The target is the glycine betaine transport ATP-binding protein OpuAA from a Clostridiales bacterium, possibly a single domain of it.

Target sequence: MHNGRIIQSGTPEEMSTNPADDYVRNFIEGADMSMVLRVKHVMFTPHCIVREHVSPASAVMEMRENQVSSAYAVGDDMKLMGVITLDDAIKARQEKLPLFSVITKNIPVTGEEVLIKDIIQKAAEARLPIAVVGDRGKLKGIVSRASVLSSLA

Starting minibinder sequence: GEEAEEVEIENEEDFERTVERARKRMKRIYREGRRKGESEEEIISNFLDDFVERQAPLYGGGHNLNHQYIFRARRILVRELFERLRSQ

Predicted structure:
Amino acid sequence: MHNGRIIQSGTPEEMSTNPADDYVRNFIEGADMSMVLRVKHVMFTPHCIVREHVSPASAVMEMRENQVSSAYAVGDDMKLMGVITLDDAIKARQEKLPLFSVITKNIPVTGEEVLIKDIIQKAAEARLPIAVVGDRGKLKGIVSRASVLSSLA
Amino acid sequence: GEEAEEVEIENEEDFERTVERARKRMKRIYREGRRKGESEEEIISNFLDDFVERQAPLYGGGHNLNHQYIFRARRILVRELFERLRSQ
């Protein structure tokens, strides 16, 4: 018996009980990058971030300068609080509301260590980019349906 | 045109230098992982972590980042790492 892989098990269909070996073997045989790539490997820096003290007018200006229609709202130490859309920032400016009173809090979120194969369906169904959070809910990046698909091309 | 060829050649030279630098780190990660008895999955994950960490300024949005070259380099190097794991 070699100290290598798979040698002379008694059956051609070796029934693996080692999940880690199954992962690597499936990647090797199928060359499927989604089985080894994690969200942290494909995420992008968020294009626009706003903090609580930013006025709605300033948020509108910043989103327009960055040519984006939304910004991630973060608190202390980059803790993700949600998303503010350009439309909601404009509404807050018109109604003289605090910027963070118009946060959309129920947004898609994932972790850095999640495998791409486990996020594909969520990415396909999401209307917004998925926020990537790390320890203590800190915003680390974003992924989108397009970025997930392009990373596997 | 000749201007288009010069741009393509310069882009490919930058790409090749990037791949070669990352290949050297990949080989080191491979050797260290084998010495430590790491699984193939661990070795691949460690390379991917290193590759992204070294490219963080390019992902940071302050550079003229061409993601197509970065993804291409990653695929090439993961395939090379896979071949080493299979052949050893």

Every structure and binding outcome described here comes from prediction, and none has been measured.

## Variant 1: E41R and Q88A

With E41R and Q88A together, computed binding goes up. The starting design has no reliable placement on the target, whereas this variant does. The binder's R41, in helix 2, only grazes target M35, and A88, at the end of the chain, makes no lasting contact. Such sparse contacts do not explain the gain, and neither mutation can be credited alone. Both carry forward, making this variant the reference.

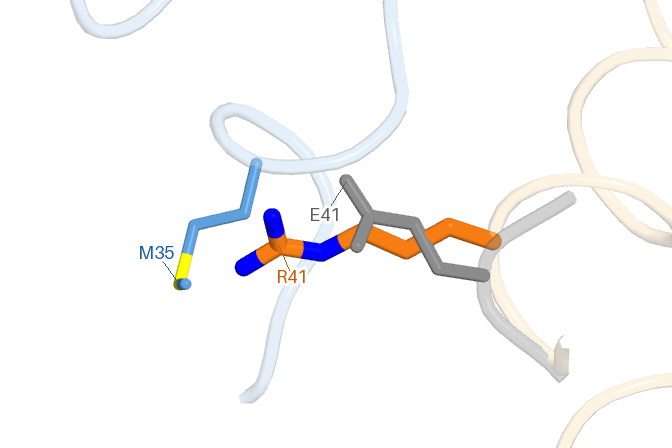
E41R near target M35, with the old binder laid onto the new pose; in the close-ups, old side chains are gray, new ones orange and target residues blue. These views use one predicted model apiece and draw its polar contacts as dashes; some don't hold up in repeat predictions, and the text doesn't count them.

## Variant 2: R74K

R74K is predicted to be severely damaging. In the reference, R74 of the binder's helix 3 lies against target L37 and hydrogen-bonds to the backbone of target H41 and S151. With lysine, no dependable pose emerges. Lysine keeps the charge but probably cannot bridge those backbone groups as arginine's broad guanidinium does, leaving a poorly satisfied charge beside a hydrophobic residue. The reference is unchanged.

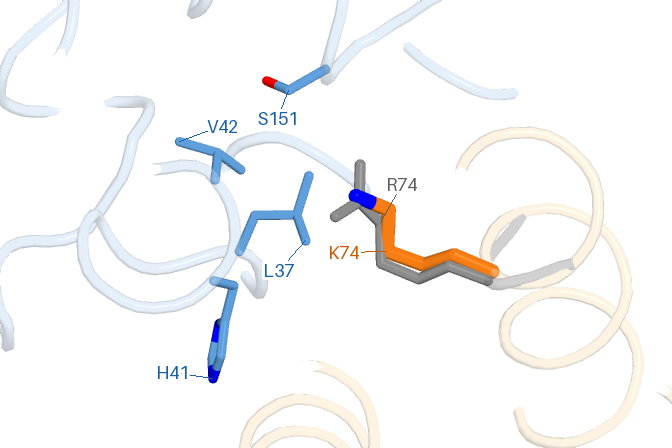
R74K with target L37, H41, V42 and S151, the variant laid onto the earlier design's pose.

## Variant 3: I44P and D49N

Computed binding goes down when I44P and D49N are combined in helix 2. The binder's I44 normally packs against target V36, while its D49 forms a salt bridge with target K40 and a hydrogen bond with target H41. The variant cannot be placed with confidence. Proline may distort the helix, and asparagine lacks the charge for a salt bridge, so either could be responsible. Neither is kept.

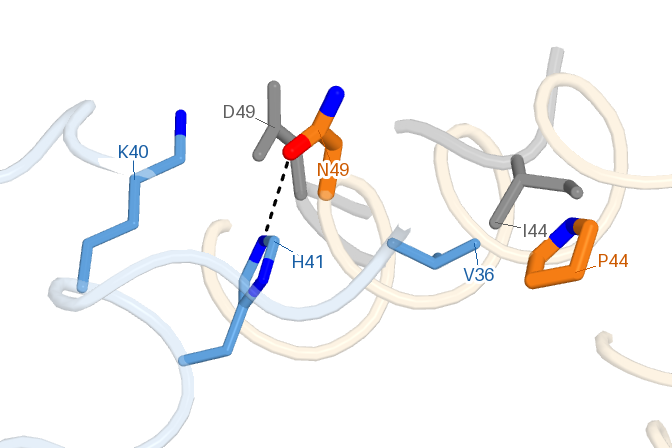
D49N and I44P with target V36, K40 and H41.

## Variant 4: V78I

The mutation V78I is predicted to be damaging. V78, in the binder's helix 3, rests on target M33, and the isoleucine variant has no well-defined pose. Both side chains are hydrophobic and branched, which suggests that the space beside the methionine is too tight for an added carbon. Valine stays.

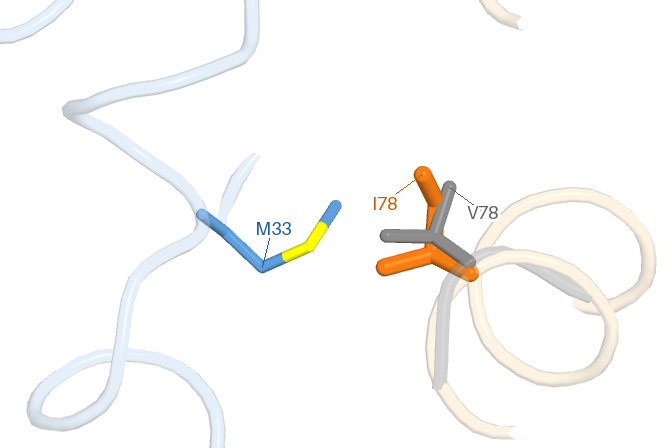
V78I beside target M33, the variant laid onto the earlier design's pose.

## Variant 5: D49E

D49E sends computed binding sharply down. Glutamate preserves the negative charge with which the binder's D49 engages target K40, yet the model no longer settles on a pose. The longer side chain probably carries the carboxylate past the spot where it can meet both K40 and H41 of the target. Reach appears to matter alongside charge, and the reference retains aspartate.

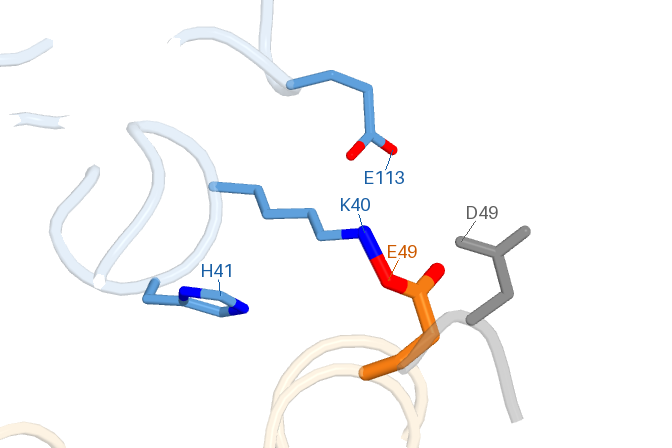
D49E with target K40, H41 and E113.

## Variant 6: H67Q

H67Q is predicted to be advantageous. The histidine, in the binder's helix 3, packs against target F44. Glutamine keeps that contact and adds a hydrogen bond to target S150, plausibly because its flexible arm can lie along the ring while the amide finds a polar partner. Elsewhere, binder F71 gains packing on target S151, and binder R86 on target V24. This variant becomes the reference.

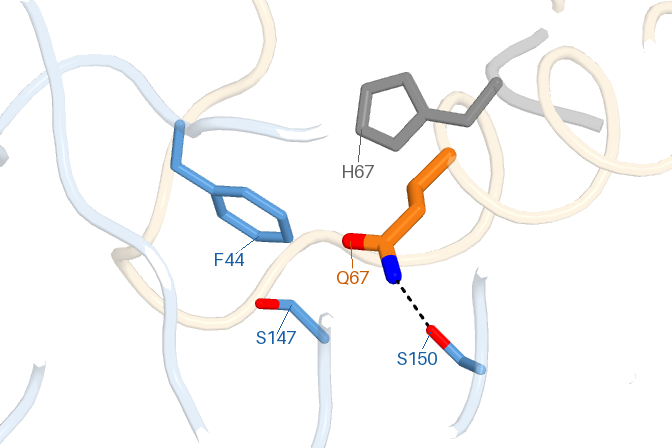
H67Q with target F44, S147 and S150.

## Variant 7: S45N and R74M

Pairing S45N with R74M drives computed binding up by a large margin. In the binder's helix 2, S45 only brushes target R38, whereas N45 hydrogen-bonds to target R38 and K40. In helix 3, M74 gives up arginine's backbone hydrogen bonds and sits lightly against target M33, L37 and H41. Binder R75 also loses a hydrogen bond to the backbone of target L152, and binder R86 leaves target V24.

The asparagine's new bonds may outweigh these losses. Methionine, unlike the lysine tried earlier, also brings no charge that needs satisfying in partly hydrophobic surroundings. The share due to each mutation is unknown, and both enter the new reference.

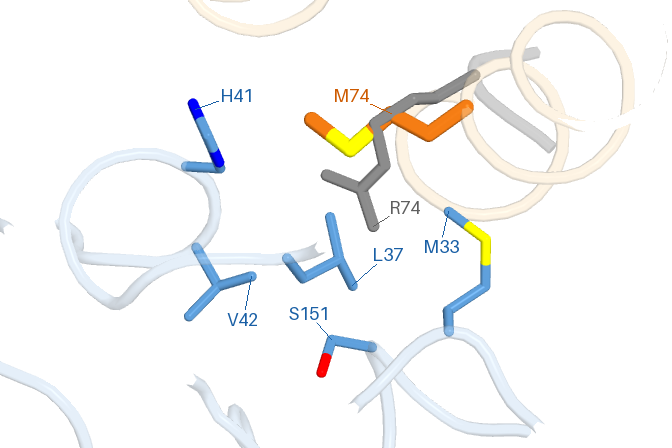
R74M with target M33, L37, H41, V42 and S151.

## Variant 8: E2P and V52S

Together, E2P and V52S are predicted to be damaging. Binder position 2 has no steady contact with the target before or after. In helix 2, S52 still lies against target H41, as valine does, but offers less nonpolar surface. Binder L48 gains packing on target V36, while binder N45 loses its hydrogen bond to target K40 and binder L58 its backbone bond to target T45. The pair is not adopted.

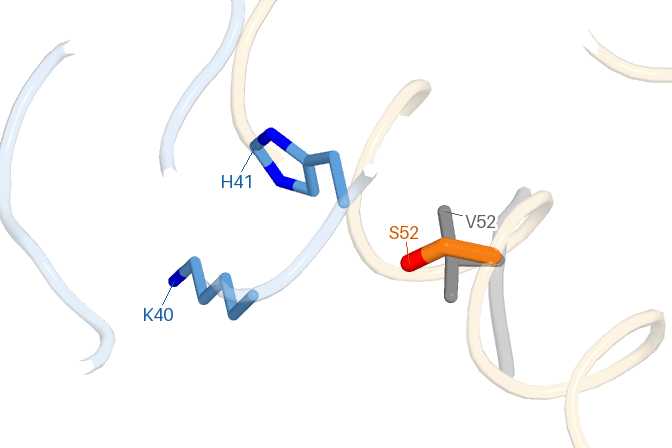
V52S with target K40 and H41.

## Variant 9: F71W and L85I

Computed binding goes down steeply with F71W and L85I, both in helix 3. The binder's F71 packs against target V42, S150 and S151; tryptophan keeps the serine contacts but loses the valine. Position 85 makes no lasting target contact with either side chain, and binder M74 settles more firmly on target L37. The larger ring is the likelier cause, though this pair cannot establish that. The reference stands.

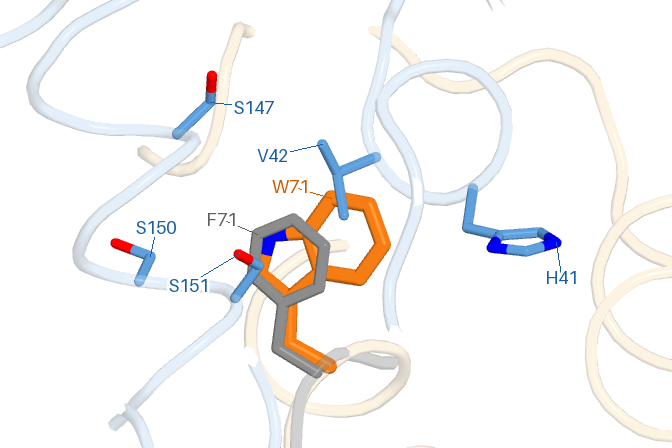
F71W with target H41, V42, S147, S150 and S151.

## Variant 10: V52S

On its own, V52S is also predicted to be damaging, so the decline does not require E2P. The serine still touches target H41, but the pose shifts. Binder N45 again loses target K40, and the loop residue L58 loses both its packing on target F44 and its backbone bond to target T45. Binder L48 gains target V36, evidently without compensating. Valine's nonpolar bulk probably seats helix 2 so that these other contacts line up, and it is retained.

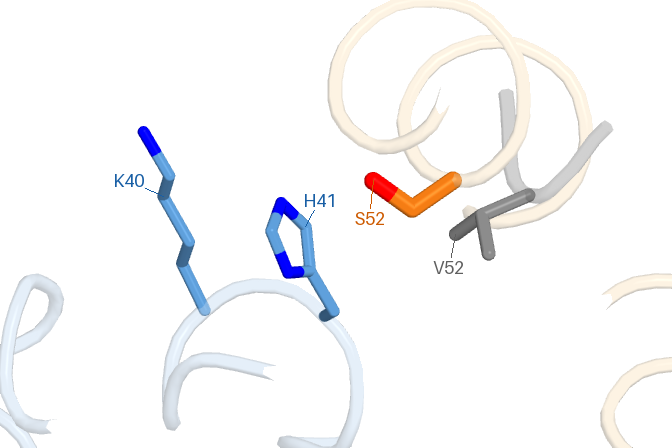
V52S with target K40 and H41.

## Variant 11: I44W and G61F

The combination of I44W and G61F is predicted to be highly damaging. In the reference, binder I44 packs on target V36, and G61, in the loop between helices 2 and 3, skims target F44, S144, A146 and S147. With both aromatic residues present, no credible pose remains. Either ring could crowd the interface, and replacing glycine may also restrict the loop's shape. Both mutations are dropped.

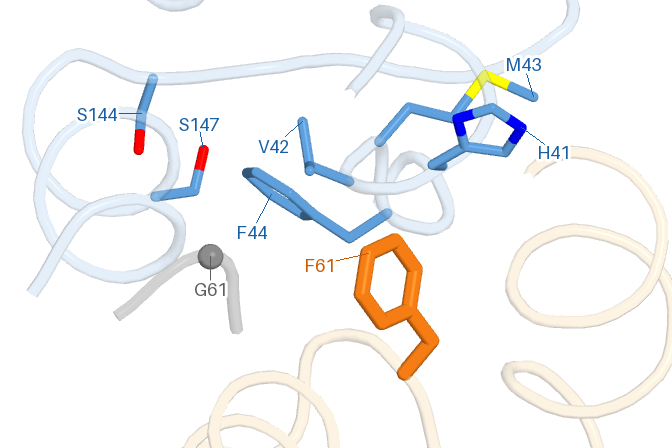
G61F with target H41, V42, M43, F44, S144 and S147, the variant laid onto the earlier design's pose.

## Variant 12: Y59W

Y59W brings computed binding down. The tyrosine, in the same binder loop, rests on target T45, while tryptophan packs on target H41 and F44 in a shifted pose. Its neighbor L58 loses its contact with target F44 and its backbone hydrogen bond to target T45. The bigger ring seems to win its new contacts at the expense of the loop's alignment. Tyrosine remains in the reference.

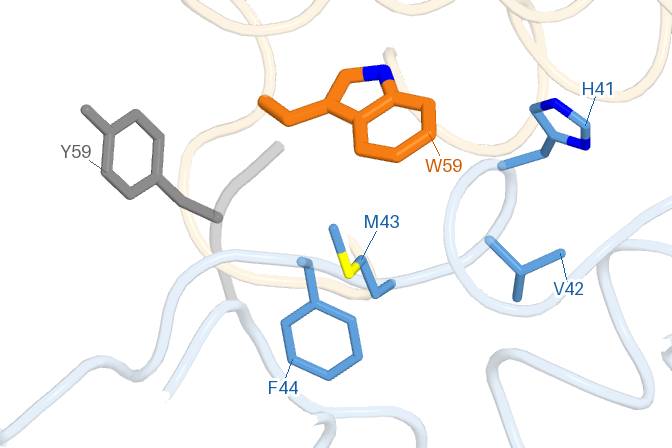
Y59W with target H41, V42, M43 and F44, the old binder laid onto the new pose.

## Variant 13: F71W

With F71W alone, computed binding again goes down sharply, showing that this mutation can cause a large decline without L85I. This time the binder's tryptophan touches target V42, S150 and S151, just as phenylalanine does, so the contacts do not explain the result. The larger indole may simply fit this site less well. Phenylalanine is kept.

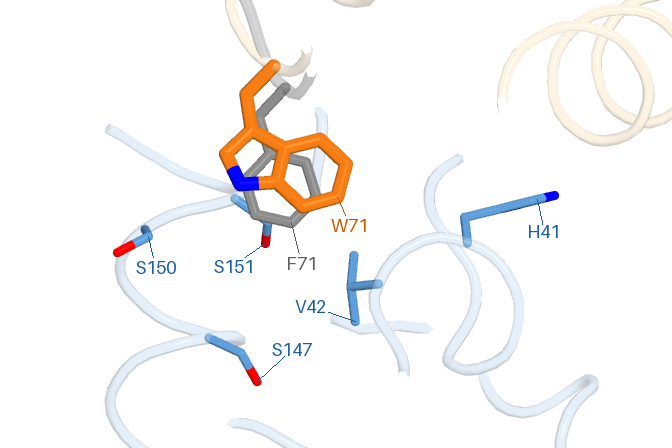
F71W with target H41, V42, S147, S150 and S151.

## Variant 14: R34G and G60Q

R34G combined with G60Q is predicted to be damaging. Position 34, in the binder's helix 1, has no stable target contact either way, though glycine could weaken the helix. In the loop, G60 just reaches target F44, whereas Q60 hydrogen-bonds to target T45. The pose moves, and binder R41 gains a hydrogen bond to the backbone of target M35, but binder L58 loses its hold on target F44 and T45. The new bonds apparently do not repay that loss, and neither mutation carries forward.

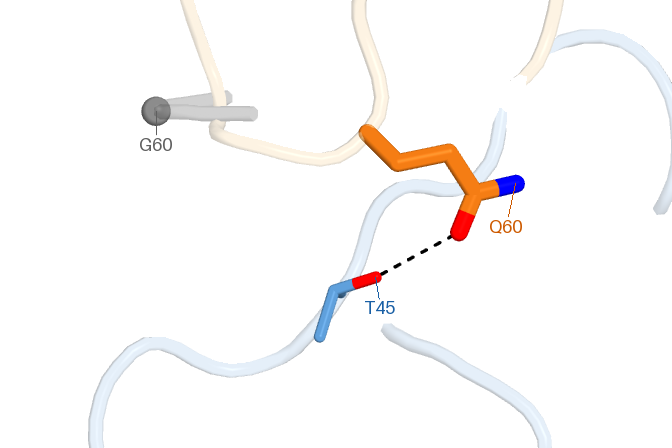
G60Q with target T45, the old binder laid onto the new pose.

## Variant 15: N45V and R75Q

A large drop in computed binding follows N45V and R75Q. In the reference, binder N45 hydrogen-bonds to target R38 and K40, and binder R75, in helix 3, packs on target M33. The variant yields no trustworthy pose. Valine has no polar side-chain group, and glutamine is shorter than arginine and uncharged, so both contacts may suffer. Their effects cannot be separated, and the reference is unchanged.

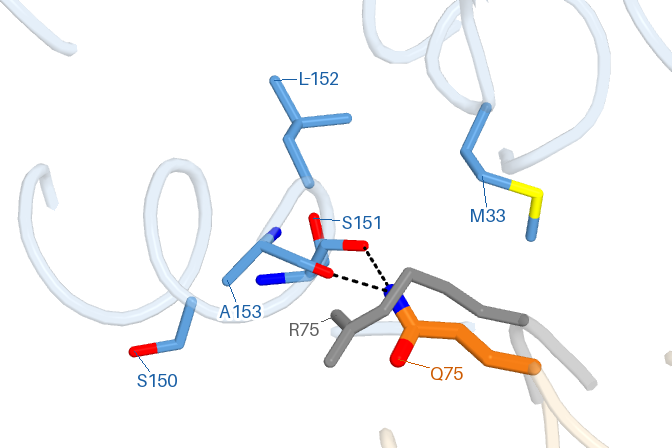
R75Q with target M33, S150, S151, L152 and A153.

## Variant 16: G60L

For G60L, computed binding goes down. Where the binder's glycine scarcely meets target F44, leucine packs against target F44, H47 and I142, so the contacts alone do not account for the decline. Together with the G60Q result, this suggests that the loop may depend on glycine's backbone freedom or small size. Glycine stays.

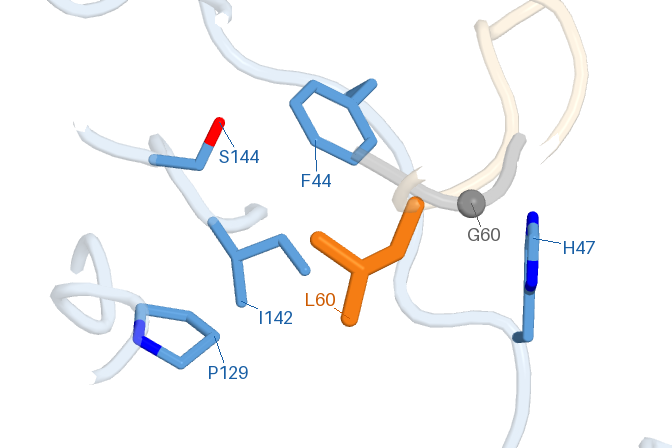
G60L with target F44, H47, P129, I142 and S144.

## Variant 17: E83V

E83V is predicted to be tolerated, with computed binding about level. Neither side chain at this helix 3 position holds a steady contact with the target. The pose shifts, with binder R79 gaining packing on target F27 and binder N45 losing its hydrogen bond to target K40, changes that may offset each other. The mutation is not adopted.

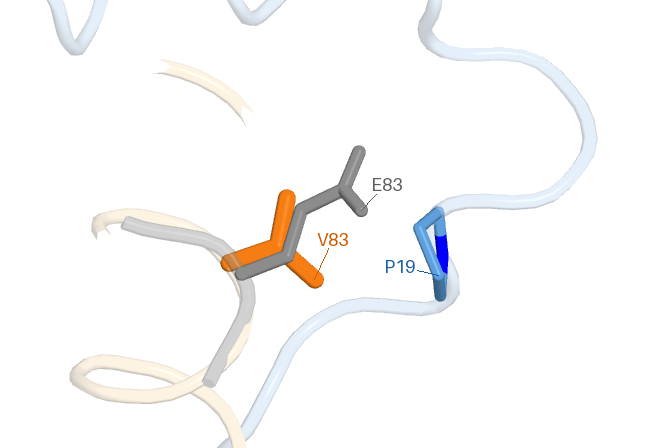
E83V with target P19, the old binder laid onto the new pose.

## The resulting design

The best design overall is variant 7, which carries E41R, S45N, H67Q, R74M and Q88A. Its predicted binding is far better than that of the starting design, and its interface is modelled with confidence.

Final sequence: GEEAEEVEIENEEDFERTVERARKRMKRIYREGRRKGESEREIINNFLDDFVERQAPLYGGGHNLNQQYIFRAMRILVRELFERLRSA

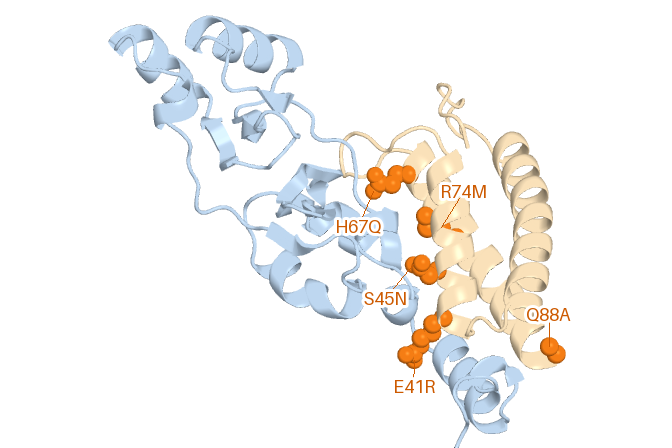
The whole final complex, with the target pale blue, the binder pale orange and the side chains that differ from the start as orange spheres.

## What this target wants

Along binder helix 2, the predictions favor short polar side chains flanked by aliphatic ones. N45 hydrogen-bonds to target R38 and K40, and D49 engages target K40 and H41. Around them, binder I44 packs on target V36, L48 on target L37 and H41, and V52 on target H41.

In the following loop, they favor L58 against target F44 with its backbone bonded to target T45, Y59 on that same threonine, and glycine at position 60. Glycine at 61 is also the safer choice, though it is changed only in a pair.

On helix 3, the predictions favor closely fitted packing: F71 on target V42, S150 and S151, R75 and V78 on target M33, and F82 on target I28 and V36. Glutamine is preferred to histidine at binder position 67, although it is not among the main final contacts, and methionine serves at 74 in company with N45.

The modelled outcomes argue against enlarging binder residues 49, 59, 60, 71 or 78, against serine at 52 and against lysine at 74. They also caution against added contacts that come at the cost of L58's pairing with the target.